Q: How does an antibody grip a site crowded with lysines and arginines? Their charged tips invite acidic partners, while their long carbon stems suit nonpolar ones. The target is a viral DUF5824 domain-containing protein, and the binder is an antibody Fv.

Target sequence: MAVRRKPLSAKTLATLRAKAKKSKLFNLADLKASFRRGQGAFLSAGSRPRIPMNAWAMARVNKLIKRGRSGTFDKDIIRRASKRKRK

Starting design: VH: EVQLQQSGPGLVKPSQTLSLTCAISGDSGDDGYIGWNWIRQSPSRGLEWLGRTDFSDFRFNDYAVSVKSRITINPDTSKNQFSLQLNSVTPEDTAVYYCARVYDDPTNPSSSDALDVWGQGTMVTVSS VL: QAVVTQPASVSGSPGQSITISCTGTSSDVGNFKYVSWYQQHPGKAPKLIIYEVSKRPSGISYRFSGSKSGNTASLTISGLQAEDEANYYCSSFAGEQSFGGGTKVTVL

The two are predicted to dock like this:
């Protein structure tokens, strides 16, 4: 039923860790989730023959970080991250 | 508001390397994917896409099959520019060369891989 | 070699509407999502006027519209004006970005 996913590459994980360290709002788990959604959306939206999937998915992560609480996608991730910062 | 300015020599001898540079200026407050492309135009071949690089965290390159063995596109984020090198040129490489940008929104499933900003063009003649 | 085909020329009188076709043999039939159109005046770089079949970038006149049917995309220029005299190229993907041979629009 569930498809087993490949682990994210060491380079991808290192990139996401660096972004999470600098983010005021999102942790690594948040950014990994957003990246995985980007990969899934790339595959389900049909081919973009000259755009690399992982570059596209990382651009989604960068957009989430930039928009923060004002983001219009990954709203569940935004909500849980916002709750965590309230304490 | 992004502008592309090309530079490089307009005359190249056969068997030598064609080298061009594209300088990027203006606002590119990016929240999407940006690819940097080279295209050429000649009467015999029309418009021909040559390749793409990017300034992404991964620095991907992709090249047209017709030139893949001879082409290199190098990003230079420190100078906000990218370059084209085409080795072993012949007179059939005579063309107007353009750099161009693609922007794609990673949250929009119907976004497009279109070339929305172009440089001014550089006529390159390959001749003895 | 072109994977999309355009007529060599189209002409019209000022104020009329003209249509330029772009037919692909290697594009997905019925899924012609990535068609874009470029306008090029003599001595100038191409300019994007339509992307994703029918969308206009900011600053492009409403007189330019795009559509598709099957594996044929169409660019329509309504209210034809002298400045519309140019070459028009369609572009699609079939493994690589590919351009049509171009259509010269003449305003009579």
């Amino acid at each position: 039923m569930a498809v087993r996913r490949k682990p994210l590459s060491a380079k991808t994980l290192a990139t996401l860790r660096a972004k999470a360290k600098k983010s005021k709002l999102f942790n690594l788990a948040d950014l990994k989730a957003s990246f995985r959604r980007g990969q899934g959306a790339f595959l389900s939206a049909g081919s973009r023959p000259r755009i690399p999937m992982n570059a596209w998915a990382m651009a989604r992560v960068n957009k989430l970080i930039k928009r923060g609480r004002s983001g219009t996608f990954d709203k569940d991730i935004i909500r849980r991250a916002s709750k965590r910062k309230r304490k | 508001e992004v502008q592309l300015q090309q530079s490089g020599p307009g005359l190249v001898k056969p068997s030598q390397t064609l080298s061009l540079t594209c300088a990027i200026s203006g606002d590119s407050g990016d929240d999407g994917y940006i690819g940097w492309n080279w295209i050429r135009q000649s009467p015999s071949r029309g418009l021909e896409w040559l390749g793409r690089t990017d300034f992404s965290d991964f620095r991907f390159n992709d090249y047209a099959v017709s030139v893949k063995s001879r082409i290199t596109i190098n990003p230079d984020t420190s100078k906000n520019q990218f370059s084209l090198q085409l080795n072993s040129v012949t007179p059939e490489d005579t063309a107007v060369y353009y750099c161009a940008r693609v922007y794609d929104d990673p949250t929009n499933p119907s976004s497009s891989d279109a070339l929305d900003v172009w440089g001014q063009g550089t006529m390159v003649t390959v001749s003895s | 070699q072109a994977v999309v085909t355009q007529p060599a020329s189209v002409s019209g009188s000022p104020g009329q509407s003209i249509t330029i076709s772009c037919t692909g043999t290697s594009s997905d039939v019925g899924n012609f999502k990535y068609v874009s159109w470029y306008q090029q005046h003599p001595g100038k770089a191409p300019k994007l006027i339509i992307y994703e079949v029918s969308k206009r970038p900011s600053g492009i006149s409403y007189r330019f519209s795009g559509s598709k049917s099957g594996n044929t995309a169409s660019l329509t220029i309504s209210g034809l004006q002298a400045e519309d005299e140019a070459n028009y190229y369609c572009s699609s993907f079939a493994g690589e970005q590919s351009f049509g041979g171009g259509t010269k629009v003449t305003v009579l």

A: Salt bridges, hydrogen bonds and packing have to be weighed position by position. All structures and mutation effects here come from computational prediction, not measurement. Binder residues are marked heavy or light, and numbering is sequential along each chain, with no antibody scheme applied.

Q: Say whether heavy D30N + P109V raises binding.

A: It doesn't; predicted binding drops. Heavy Asp30 in CDR-H1 has no stable target contact, while heavy Pro109 in CDR-H3 hydrogen-bonds through its backbone to target Arg48. The candidate cannot be placed reliably, so its contacts are unknown. Proline may help shape the loop, but neither mutation is tested alone. The starting design remains the current lead.

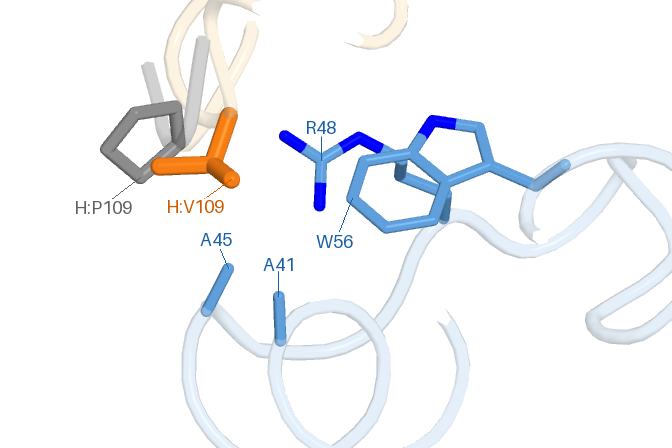
Heavy P109V is overlaid on the earlier pose near target Ala45 and Arg48, with the old side chain gray, the new one orange and target residues blue. These views use one predicted model apiece and draw its polar contacts as dashes; only those that persist from model to model count as bonds in the text.

Q: Should I expect heavy D57Y to boost binding?

A: No, expect a decline. Heavy Asp57 in CDR-H2 rests against target Thr15 and forms a salt bridge with target Lys19. With tyrosine, no dependable binding arrangement emerges. The ring may be too bulky for this spot.

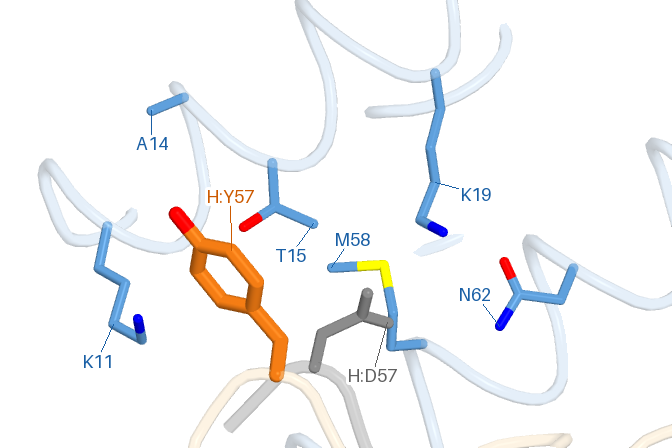
Heavy D57Y is overlaid on the earlier pose near target Lys11, Thr15 and Lys19.

Q: True or false: the light G95F candidate binds less tightly than the current lead.

A: True, according to the prediction. Light Gly95 in CDR-L3 only grazes target Pro49 and Arg50, and the candidate's placement is uncertain. The loop may need glycine's small size or backbone freedom.

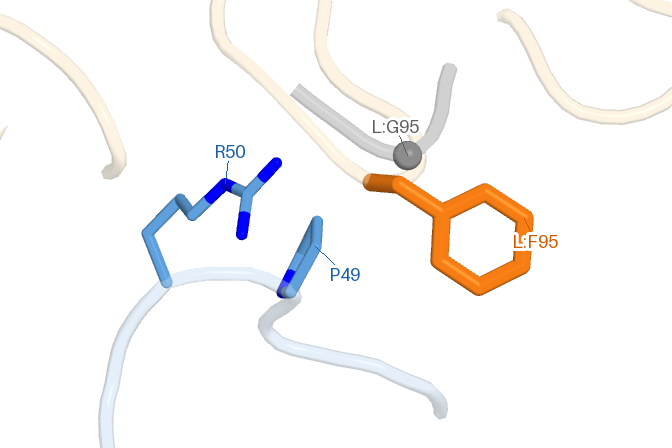
Light G95F is overlaid on the earlier pose beside target Pro49 and Arg50.

Q: Is heavy Y33V a favourable change for binding?

A: No, it is predicted to be unfavourable. Heavy Tyr33 in CDR-H1 lies against target Ile51, Pro52 and Ala55, a nonpolar patch among the charges. The valine candidate has no trustworthy pose; plausibly, a short branched side chain cannot cover what the ring does.

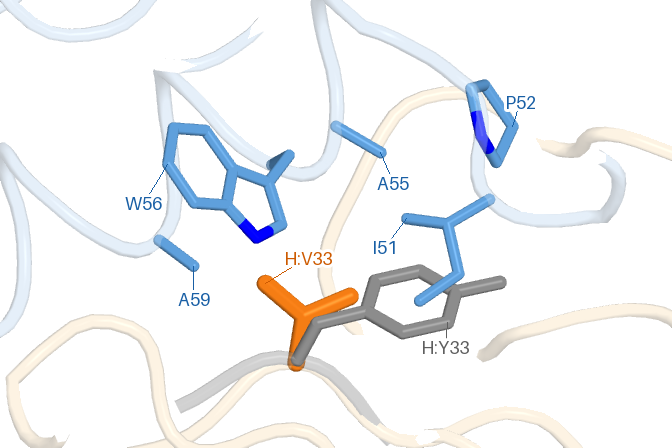
Heavy Y33V is overlaid on the earlier pose by target Ile51, Pro52 and Ala55.

Q: Would heavy G32K bind better or worse than the current lead?

A: Worse, as modelled. Heavy Gly32 just brushes target Ala59, and where the lysine would sit is unresolved. A long, positive side chain may be both crowded and repelled by this basic surface.

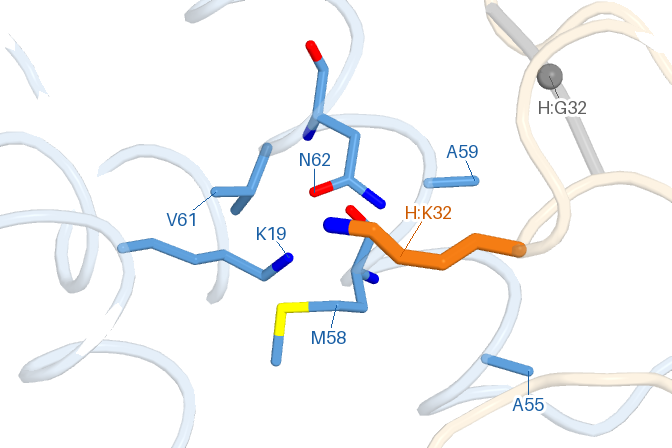
Heavy G32K is overlaid on the earlier pose near target Met58, Ala59 and Asn62.

Q: What happens to affinity with heavy F58Y?

A: Predicted affinity rises, and this becomes the current lead. Heavy Phe58 in CDR-H2 contacts target Lys11, Thr12, Asn54, Ala55 and Met58. Tyrosine keeps those neighbours and now hydrogen-bonds to target Thr12. The likely benefit is a hydroxyl that adds a polar link without sacrificing the ring. Elsewhere, heavy Asp104 gains packing against target Arg48.

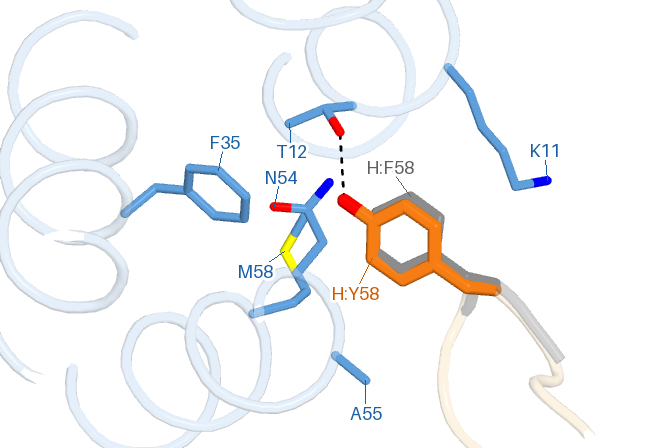
Heavy F58Y is shown with target Lys11, Thr12, Asn54, Ala55 and Met58.

Q: Say whether heavy D57I + light K33R + light V35L raises binding.

A: It does in the prediction, and all three mutations carry forward. Heavy Ile57 gives up the salt bridge to target Lys19, but lies against target Lys11 and Thr15 and makes a backbone hydrogen bond to that Lys11. Light residue 33 skims target Ala45 before and after, and light residue 35 makes no lasting contact. Heavy Phe60 picks up target Arg50 as light Gln97 loses it, and heavy Tyr58 loses target Lys11 and Met58. Isoleucine may suit the lysine's carbon stem, though its contribution is not isolated.

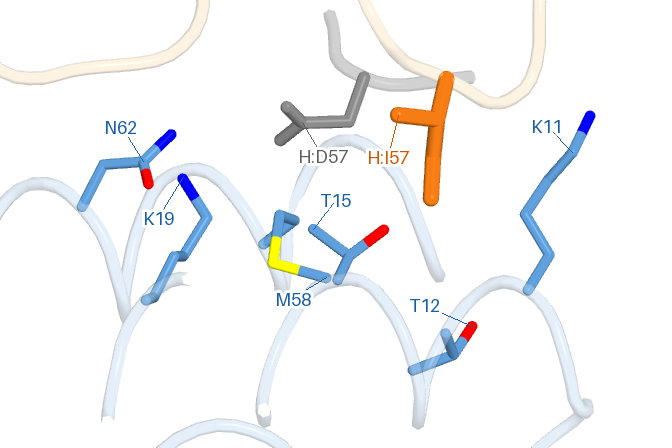
Heavy D57I is shown with target Lys11, Thr15 and Lys19.

Q: Should I expect a boost from heavy D30Y + N108G?

A: No, expect about the same binding, so the current lead stays. Heavy residue 30 only grazes target Lys66 in either form. Heavy Gly108 lacks the asparagine's backbone hydrogen bond to target Arg48, and heavy Pro109 loses its own as well. Those bonds appear dispensable here, unless the tyrosine somehow compensates.

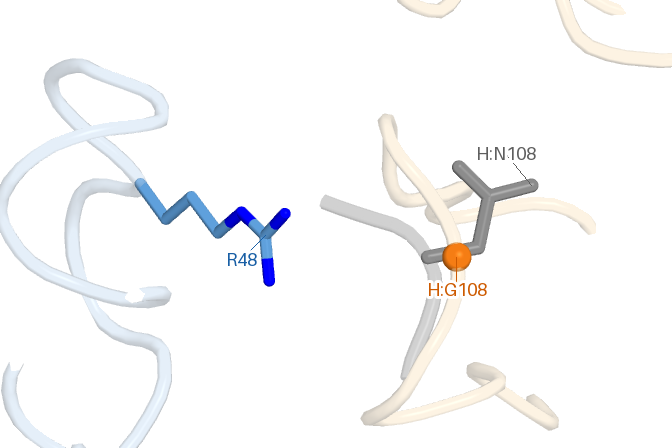
Heavy N108G is shown with target Arg48.

Q: True or false: heavy I57L + Y103G binds less tightly than the current lead.

A: True, and the predicted loss is large. In the current lead, heavy Ile57 engages target Lys11 and Thr15, while heavy Tyr103 scarcely reaches target Lys63. The candidate has no reliable placement. Leucine's different branching could fit poorly, or glycine could loosen CDR-H3; the two effects cannot be separated.

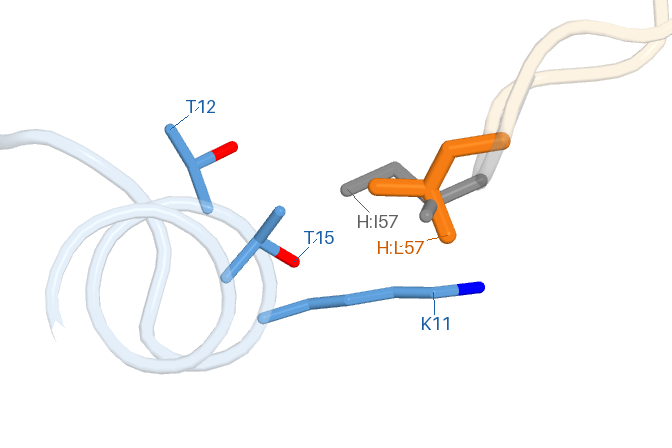
Heavy I57L is shown with target Lys11, Thr12 and Thr15.

Q: Is heavy Y33V + D54W + P109M favourable?

A: No, it is computed to be strongly unfavourable. Beforehand, heavy Tyr33 covers target Ile51 and Ala55, heavy Asp54 lightly touches target Pro52 and Ala55, and heavy Pro109 bonds through its backbone to target Arg48. The new contacts are unresolved. Heavy Y33V already fares poorly alone, and a bulky tryptophan or the lost proline may add to the cost.

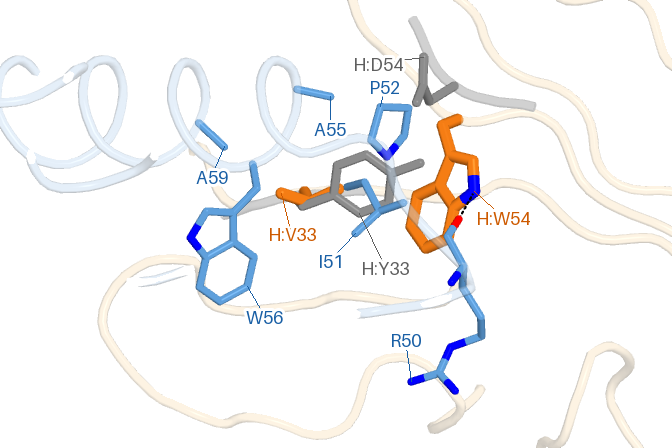
Heavy Y33V + D54W is shown with target Ile51, Pro52 and Ala55.

Q: Would heavy Y58I bind better or worse than the current lead?

A: Far worse, by prediction. Heavy Tyr58 hydrogen-bonds to target Thr12 and sits against target Asn54 and Ala55, whereas the isoleucine candidate finds no convincing pose. Isoleucine has neither the hydroxyl nor the flat ring, which suggests that nonpolar character alone is not enough here.

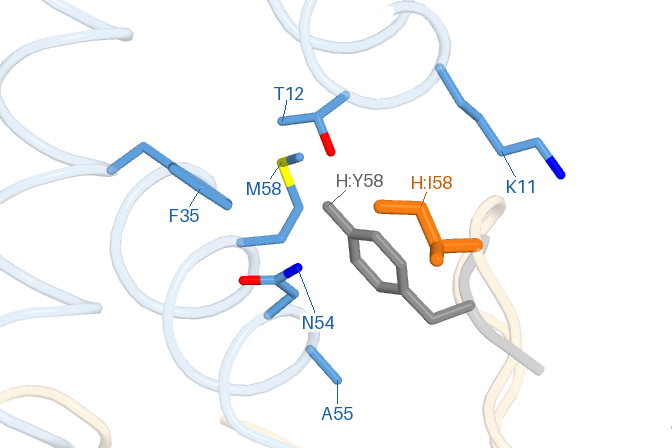
Heavy Y58I is shown with target Thr12, Asn54 and Ala55.

Q: What happens to affinity with heavy Y33F + N108D?

A: Predicted affinity falls sharply. Heavy Tyr33 normally meets target Ile51 and Ala55, and heavy Asn108 makes a backbone hydrogen bond to target Arg48. Both swaps roughly preserve shape, yet the complex becomes uncertain. The missing hydroxyl or the added negative charge could be responsible; the contacts don't say which.

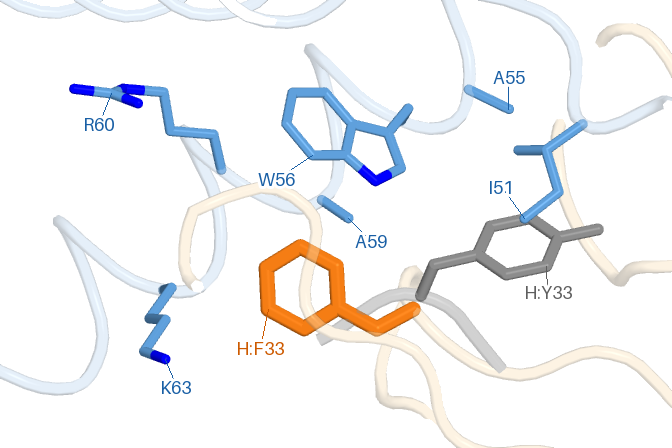
Heavy Y33F is overlaid on the earlier pose near target Ile51, Ala55 and Ala59.

Q: Say whether heavy I57D + Y58F + D104N raises binding.

A: It doesn't; predicted binding is flat, and the current lead stays. Heavy Asp57 regains its salt bridge to target Lys19, while heavy Phe58 loses the bond to target Thr12 and recovers target Met58. Heavy Asn104 drops the aspartate's salt bridge with target Arg48 and lies against target Ile51 and Trp56. Heavy Pro106 adds a backbone hydrogen bond to that Trp56, and light Glu96 pairs with target Arg50. Since two mutations reverse parts of earlier gains, heavy D104N may be offsetting a loss.

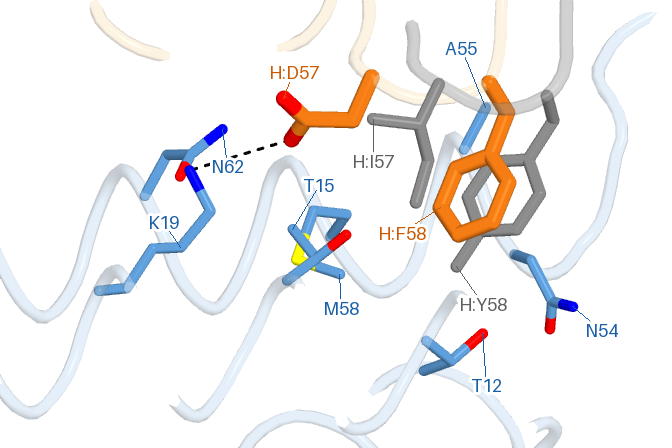
Heavy I57D + Y58F is shown with target Thr12, Thr15, Lys19 and Met58.

Q: Should I expect heavy D104L to boost binding?

A: Yes, a boost is predicted, making this the current lead. Heavy Asp104 in CDR-H3 touches target Ile51 and forms a salt bridge with target Arg48. Leucine keeps only the isoleucine contact. Shielding a carboxylate from water is costly, so a nonpolar side chain may suit this neighbour well enough to outweigh the lost charge pair.

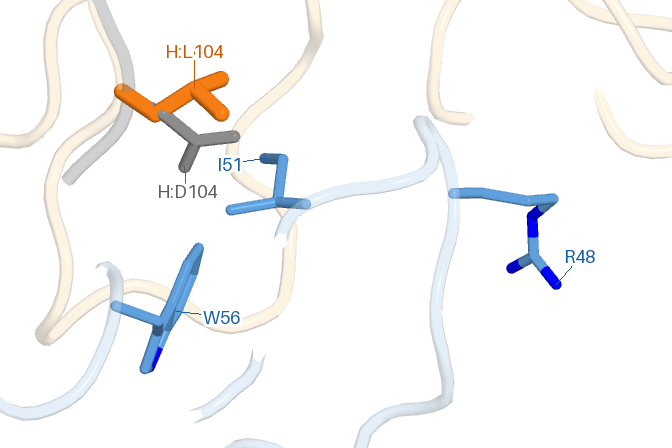
Heavy D104L is shown with target Arg48, Ile51 and Trp56.

Q: True or false: heavy Y103W + D113F binds less tightly than the current lead.

A: False; it is predicted to bind more tightly, and both mutations are kept. Heavy residue 103 has no persistent target contact with either ring. Heavy Asp113 has none either, but phenylalanine there reaches target Pro49. Heavy Phe60 also gains target Ile51, and heavy Thr107 packs against and hydrogen-bonds to target Lys63. Added nonpolar contact or a reshaped CDR-H3 could explain the gain, and neither mutation can take sole credit.

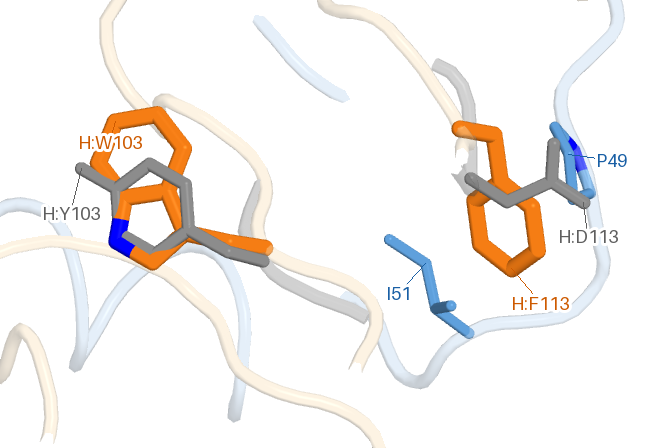
Heavy Y103W + D113F is shown with target Pro49 and Ile51.

Q: Is heavy G35L + S110N favourable?

A: Yes, it is modelled as favourable and becomes the current lead. Neither original residue has a steady contact, and the replacements only brush the target, heavy Leu35 at target Ile51 and heavy Asn110 at target Arg48. Around them, heavy Tyr33 gains target Ala59, heavy Pro109 gains target Ala45, and heavy Ser111 makes a backbone hydrogen bond to target Arg48. Heavy Arg52 loses its bond to the backbone of target Arg50, heavy Phe60 leaves target Ile51, and heavy Phe113 leaves target Pro49. The benefit may be indirect, since these exchanges don't clearly explain it.

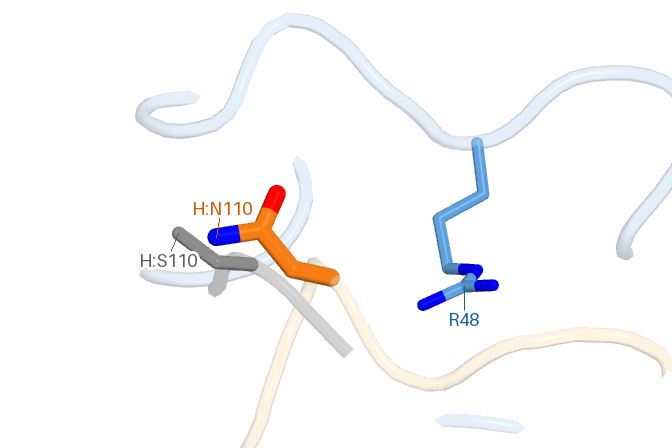
Heavy S110N is shown with target Arg48.

Q: Which design comes out best overall?

A: The one carrying heavy G35L + D57I + F58Y + Y103W + D104L + S110N + D113F and light K33R + V35L. It is predicted to bind far better than the start, with a confidently modelled interface.

Final design: VH: EVQLQQSGPGLVKPSQTLSLTCAISGDSGDDGYILWNWIRQSPSRGLEWLGRTDFSIYRFNDYAVSVKSRITINPDTSKNQFSLQLNSVTPEDTAVYYCARVWLDPTNPNSSFALDVWGQGTMVTVSS VL: QAVVTQPASVSGSPGQSITISCTGTSSDVGNFRYLSWYQQHPGKAPKLIIYEVSKRPSGISYRFSGSKSGNTASLTISGLQAEDEANYYCSSFAGEQSFGGGTKVTVL

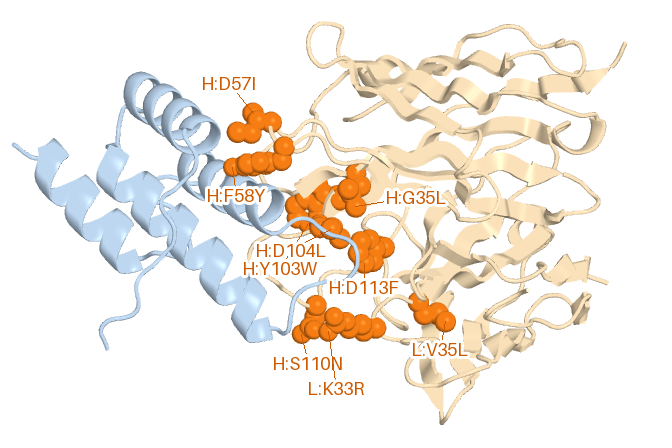
The whole final complex is shown with the target pale blue, the binder pale orange and side chains that differ from the start as orange spheres.

Q: What does this target want from a binder?

A: The predictions favour aromatic and nonpolar side chains around the target's stretch from Pro49 to Ala59. In the final design, heavy Tyr33 covers target Ile51, Ala55 and Ala59, heavy Leu104 meets target Trp56, and heavy Phe113 meets target Ile51. Heavy Phe60 and light Phe93 rest on target Pro52 and Pro49, respectively. Heavy position 58 does best with tyrosine, which bonds to target Thr12, and neighbouring heavy Ile57 lies along target Lys11 and Thr15.

Acidic residues remain at selected sites: heavy Asp31, Asp62 and Asp105 pair with target Arg67, Arg50 and Lys63, respectively, though no candidate tests them. A salt bridge is not automatically the best choice, as leucine outperforms aspartate at heavy 104.

The predictions argue against lysine at heavy 32, phenylalanine at light 95, tyrosine at heavy 57, and branched aliphatic replacements for the rings at heavy 33 and 58. More tentatively, because the evidence comes from combined mutations, they favour keeping heavy Pro109 and an aromatic residue at heavy 103.